User: The target is a STAS/SEC14 domain-containing protein from Halobacteria: MSTRTTQTESVDGVPVECTAHDAFRVWDLRAWGGDVETLTAINEAWLDHHDEPGVVGTISVFPTDVIVDGELQSFISEGWNEAGEAAGLQYLAIVGSGLASRAVKQQMTVPDLTVEVFREVEPAVEWLDEQTA

The starting nanobody is: QVQLVETGGGLVQAGGSLRLSCAASGNLSSIKIMGWFRQAPGKQRELVAAITRNGNTKYADSVKGRFTISRDNTKGSVYLQMNSLKPEDTAVYYCAAGTFGFSERFVAYWGRGTQVTVSS

Co-folded model of the target and the binder:
């Protein structure tokens, strides 16, 4: 069990929170309304936090009230593939239910990336703690 | 607003070397990735090399081992050392800057391009 201090910060200009762990970040997207302009700003902020030595993992918590159709799925996965490859991301946990989470997982192409889907945040944090211990 | 200005292009014989430079100016605070694309006549523009602020790099397979990208974060400059040049490297080379991604769709700023011609 990690005794590491965590910090949660709001991301300027976008309705998301980022919680910092030693080797990964948790991105809570549940207040995101599904628009691509906000997602672009989220991706920019994400890379700023992940282009950092020792940060190898991310948890993305999907909103439950947003319909993620095929076009939005493609936009999400393309952006995450670009930013993830740039940062050298090794672990991605997607927290959410339904087909959209699995569809995004299937579209991830970052080299050497391990992707898992979870229903709840806590198991995803435990998984990343194990991968990055 | 960001401006990108390329220098260092020209004519060189096969087997030779060139060094491209790109000077960035303006508000660089959002620029996380810089690098180079190229476009040969009749071909799609393609990624050559990219580098992040922390030095993570990516290269096209066709240039690995021959080209080296580097970045001076203090000056906002990016450089492409091109060794062992081949006629197939002939193209217009574009400096590019991105905020989170570097495929052509996600490039935020482009330079005007500089011609590199490799003669056999």

Where do they meet?

Expert: On a largely helical, acidic surface. Numbering each chain sequentially, the binder's CDR1 lies against target L47 and D48, CDR2 against D51, E85 and A86, and CDR3 against T40, N43, E44, E78, G79, E82 and A83. All structures and binding effects here are computed, not measured.

User: What does F106V do in CDR3?

Expert: Predicted affinity decreases sharply. F106 rests against target E78 and E82, and the mutant has no reliable pose. Valine is probably too short to cover their side chains.

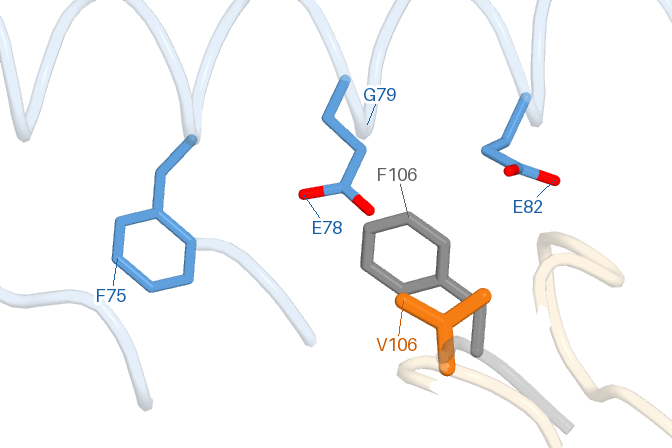
F106V beside target E78 and E82, with the old side chain gray, the new one orange and the target blue. The close-ups each come from a single predicted structure, whose polar contacts are dashed; the text goes by what most predictions agree on, which may be fewer bonds.

User: And K58L in CDR2?

Expert: It is predicted to be damaging. K58 forms a salt bridge with target E85, whereas leucine makes no lasting contact. Two CDR2 hydrogen bonds to target D51 also disappear, so the charge pair may help position the loop.

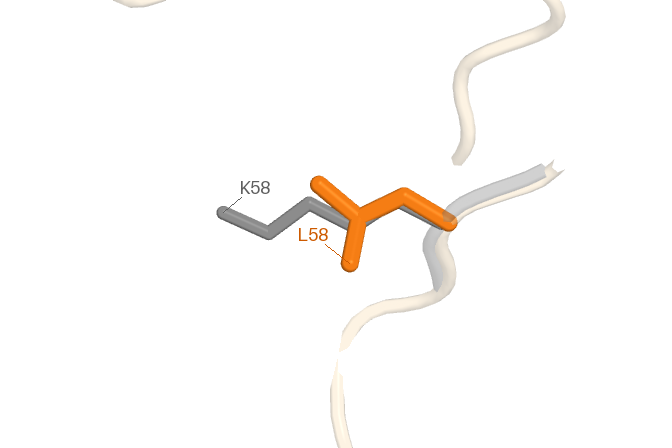
K58L, with the old binder overlaid on the new pose.

User: How does F100Y fare in CDR3?

Expert: It comes out ahead in the prediction and becomes the parent sequence. The ring still lies against target N43, E44, G79 and A83, exchanges T40 for L47, and gains a backbone-to-backbone hydrogen bond with A83. The loop may seat better, although binder T99 loses its hydrogen bond to target E44.

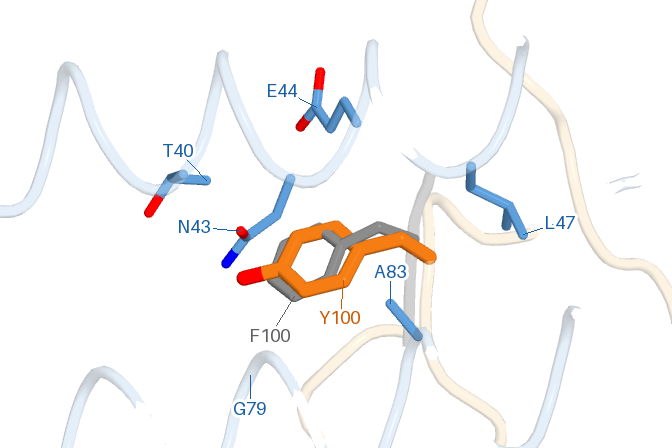
F100Y among target N43, E44, L47, G79 and A83.

User: What about K32R in CDR1 with N56F in CDR2?

Expert: The pair falls far behind in the prediction, with no dependable pose. In the parent, K32 pairs with target D48, and N56 hydrogen-bonds to target D51 and the backbone of A86 and A87. Phenylalanine cannot make those bonds and arginine may fit poorly, but either mutation could be responsible.

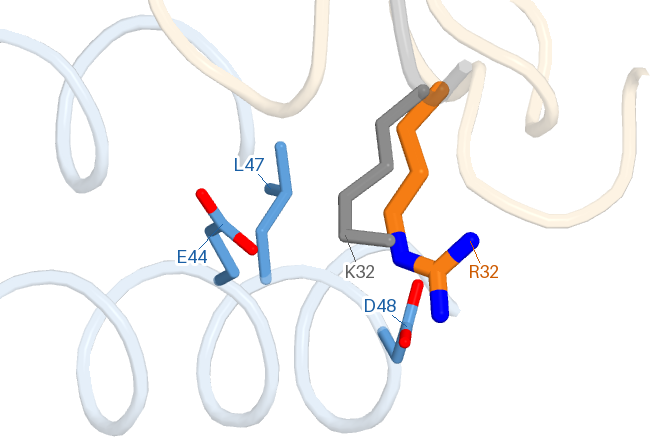
K32R overlaid on the earlier pose, near target E44, L47 and D48.

User: And S30R in CDR1 with N54A in CDR2?

Expert: Predicted affinity increases, and both are carried forward. S30 has no stable contact, while arginine reaches target E44 for a salt bridge. A54 gives up a hydrogen bond to the backbone of target D51, but keeps the packing and the bond from its own backbone. The new charge pair is a plausible cause, though its effect is not isolated.

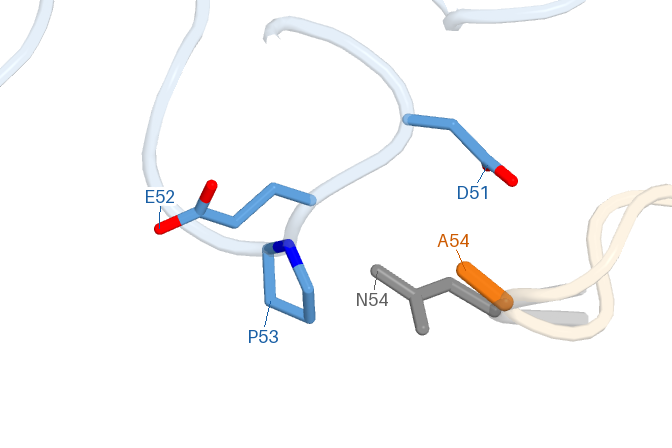
N54A beside target D51, E52 and P53.

User: What happens on reverting with Y100F?

Expert: Predicted affinity decreases, so tyrosine stays. Both rings touch the same target residues and keep the backbone bond to A83, but phenylalanine loses a hydrogen bond that Y100 makes to target N43 in this parent. The hydroxyl seems useful, although that bond appears in only some models.

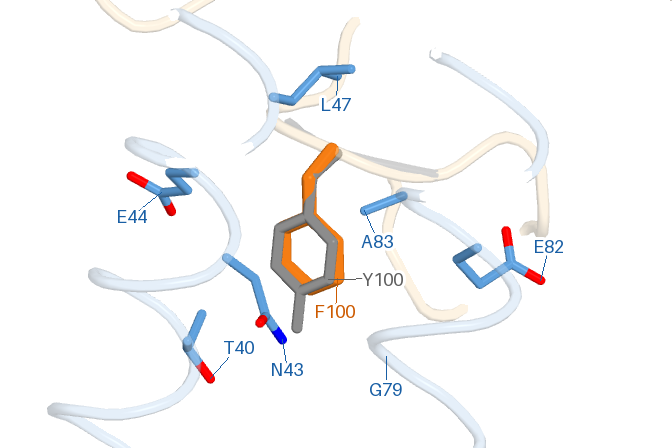
Y100F among target T40, N43, E44, L47 and A83.

User: And Y100F together with F106P?

Expert: This is predicted to be severely damaging, and no convincing pose emerges. Y100F alone costs less, so F106P probably adds to the harm. Proline removes the ring lying on target E82 and constrains the backbone.

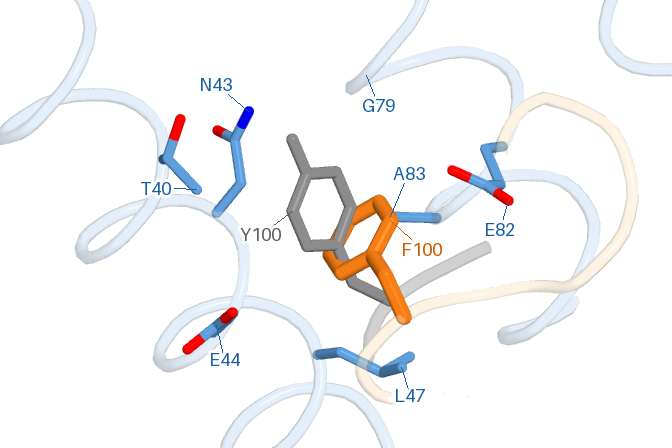
Y100F near target N43, E44, E82 and A83.

User: What does I33Y do in CDR1?

Expert: The mutant comes out far behind in the prediction. I33 makes a hydrophobic contact with target L47, and with tyrosine the complex cannot be placed reliably. The ring may be too bulky there.

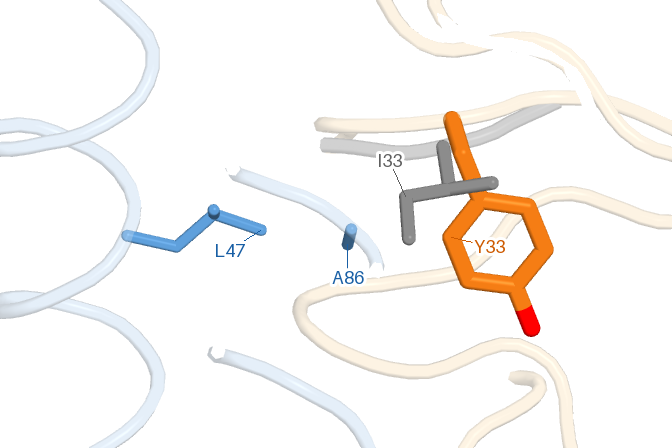
I33Y near target L47 and A86.

User: How about T52S in CDR2?

Expert: Predicted affinity decreases steeply. T52 hydrogen-bonds to target D51, while serine bonds to the backbone of target A86 instead. Binder Y100 also loses its backbone bond to target A83. Threonine's methyl group may keep the hydroxyl aimed at D51.

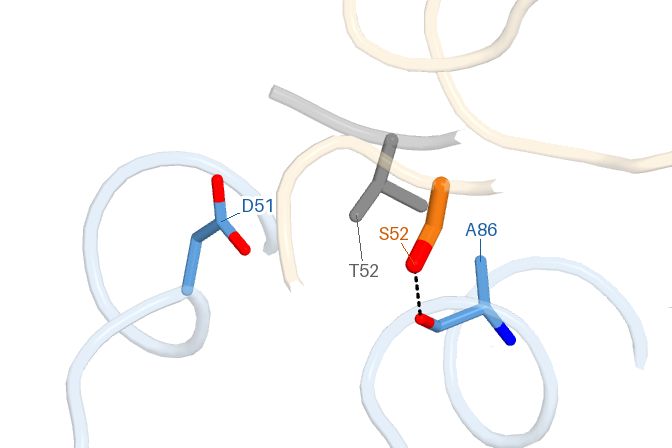
T52S beside target D51 and A86.

User: And N56R with R105K in CDR3?

Expert: The combination is predicted to be advantageous and becomes the parent sequence. R56 trades asparagine's hydrogen bonds to target D51 and A86 for packing against A87 and G88. K105 keeps the salt bridge to target E78 and also lies against it. Added packing may explain the gain, but neither mutation can be credited alone.

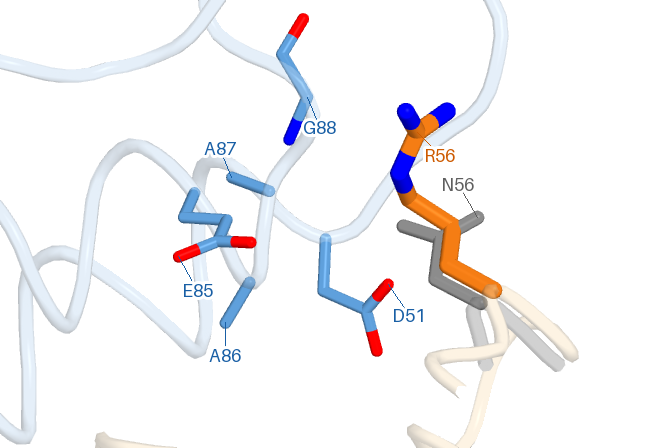
N56R near target D51, A86, A87 and G88.

User: What about R30N with F102G in CDR3?

Expert: Predicted affinity decreases greatly. N30 loses the salt bridge to target E44. G102 keeps the backbone bond to target E82, but has no ring to cover E85 and A86. Binder Y100 also loses contact with target A83, suggesting that CDR3 shifts.

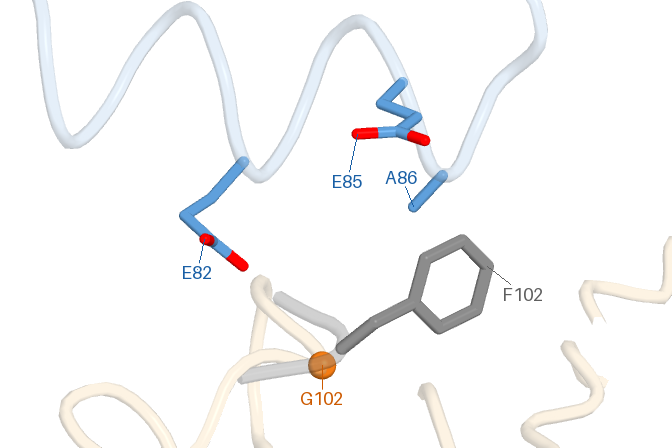
F102G beside target E82, E85 and A86.

User: And R56V with F102H?

Expert: The prediction puts this mutant far behind. Valine loses arginine's packing on target A87 and G88, only grazing D51 and A86. Histidine keeps phenylalanine's contacts, though binder Y100 loses its backbone bond to target A83. Shorter reach at 56 or a more polar ring at 102 could each contribute.

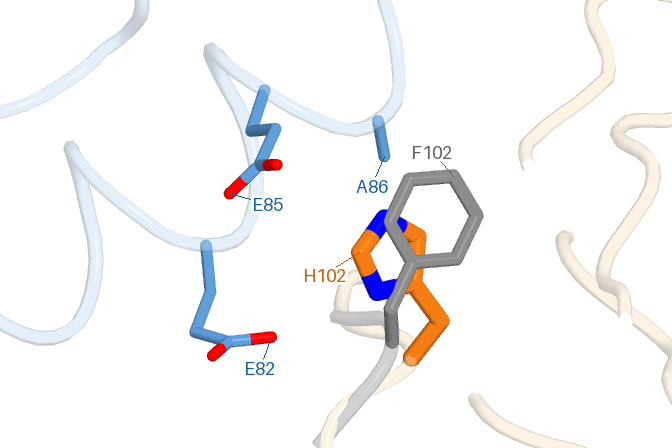
F102H beside target E82, E85 and A86.

User: What if R30S and A54N restore the original residues?

Expert: That is predicted to be damaging. N54 regains its hydrogen bond to the backbone of target D51, but S30 cannot pair with target E44. The restored bond apparently does not compensate.

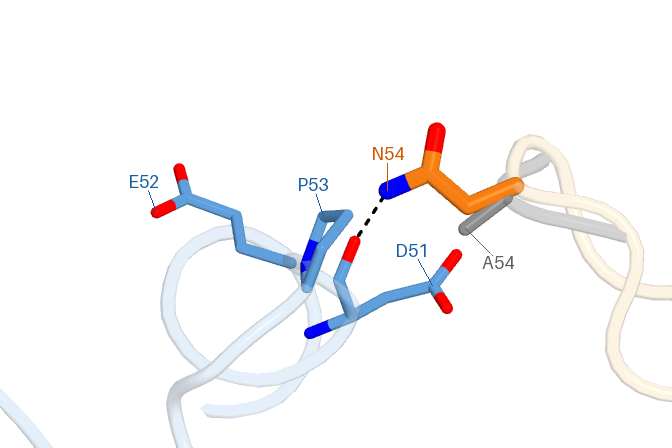
A54N near target D51, E52 and P53.

User: And R30K with A54N?

Expert: It comes out behind in the prediction. Lysine keeps the charge but only brushes target E44, and N54 adds no contact over alanine. Arginine's reach may matter, though a cost from N54 cannot be excluded.

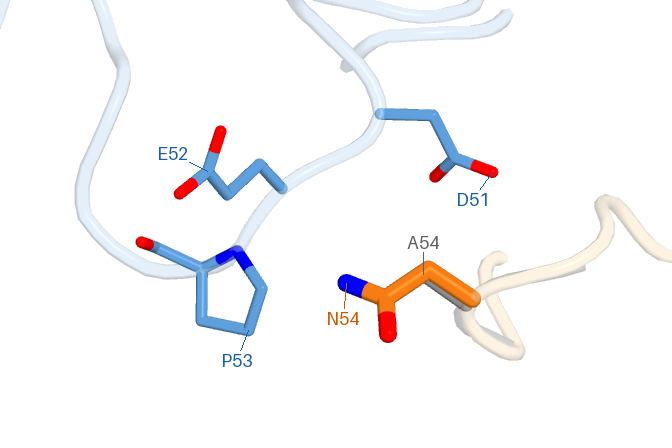
A54N alongside target D51, E52 and P53.

User: How about R30Y with S103N in CDR3?

Expert: Predicted affinity decreases by a wide margin. Tyrosine makes no lasting contact in place of the salt bridge to target E44. N103 keeps the backbone bond to target E82 but loses serine's side-chain bond. Both losses may count.

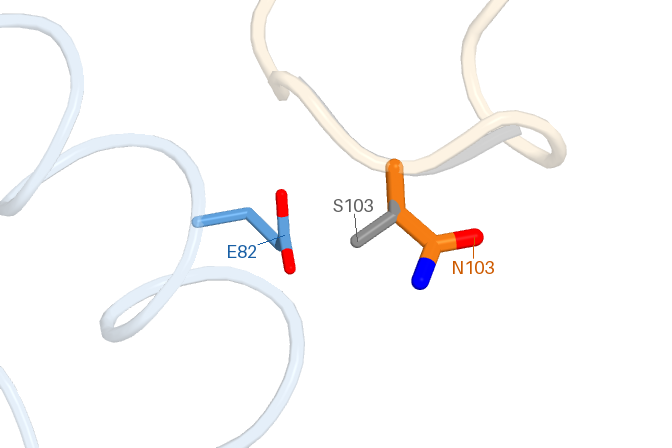
S103N beside target E82.

User: Which design is best overall?

Expert: The one carrying S30R, N54A, N56R, F100Y and R105K, whose predicted affinity is far above the start's, with a confidently modelled interface: QVQLVETGGGLVQAGGSLRLSCAASGNLSRIKIMGWFRQAPGKQRELVAAITRAGRTKYADSVKGRFTISRDNTKGSVYLQMNSLKPEDTAVYYCAAGTYGFSEKFVAYWGRGTQVTVSS

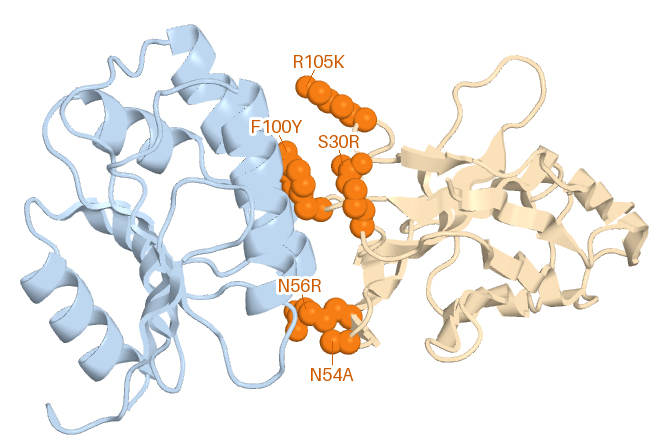
The final complex, with the target pale blue, the binder pale orange and the changed side chains as orange spheres.

User: What does this target want from a binder?

Expert: The predictions favor positive side chains that reach its acidic residues: binder R30 to target E44, K32 and R53 to D48, K58 to E85, and K105 to E78. They favor aromatic rings in CDR3, with Y100 between target N43 and A83, F102 over E85 and A86, and F106 on E82. Small hydroxyl side chains, T52 and S103, bond to target D51 and E82, while binder I33 meets target L47, and R56 covers A87 and G88.

The clearest things to avoid, from single mutations, are valine at binder position 106, tyrosine at 33, serine at 52, leucine at 58 and phenylalanine at 100. The preferences at 30, 32, 54, 56, 102, 103 and 105 are less certain because they come from paired mutations.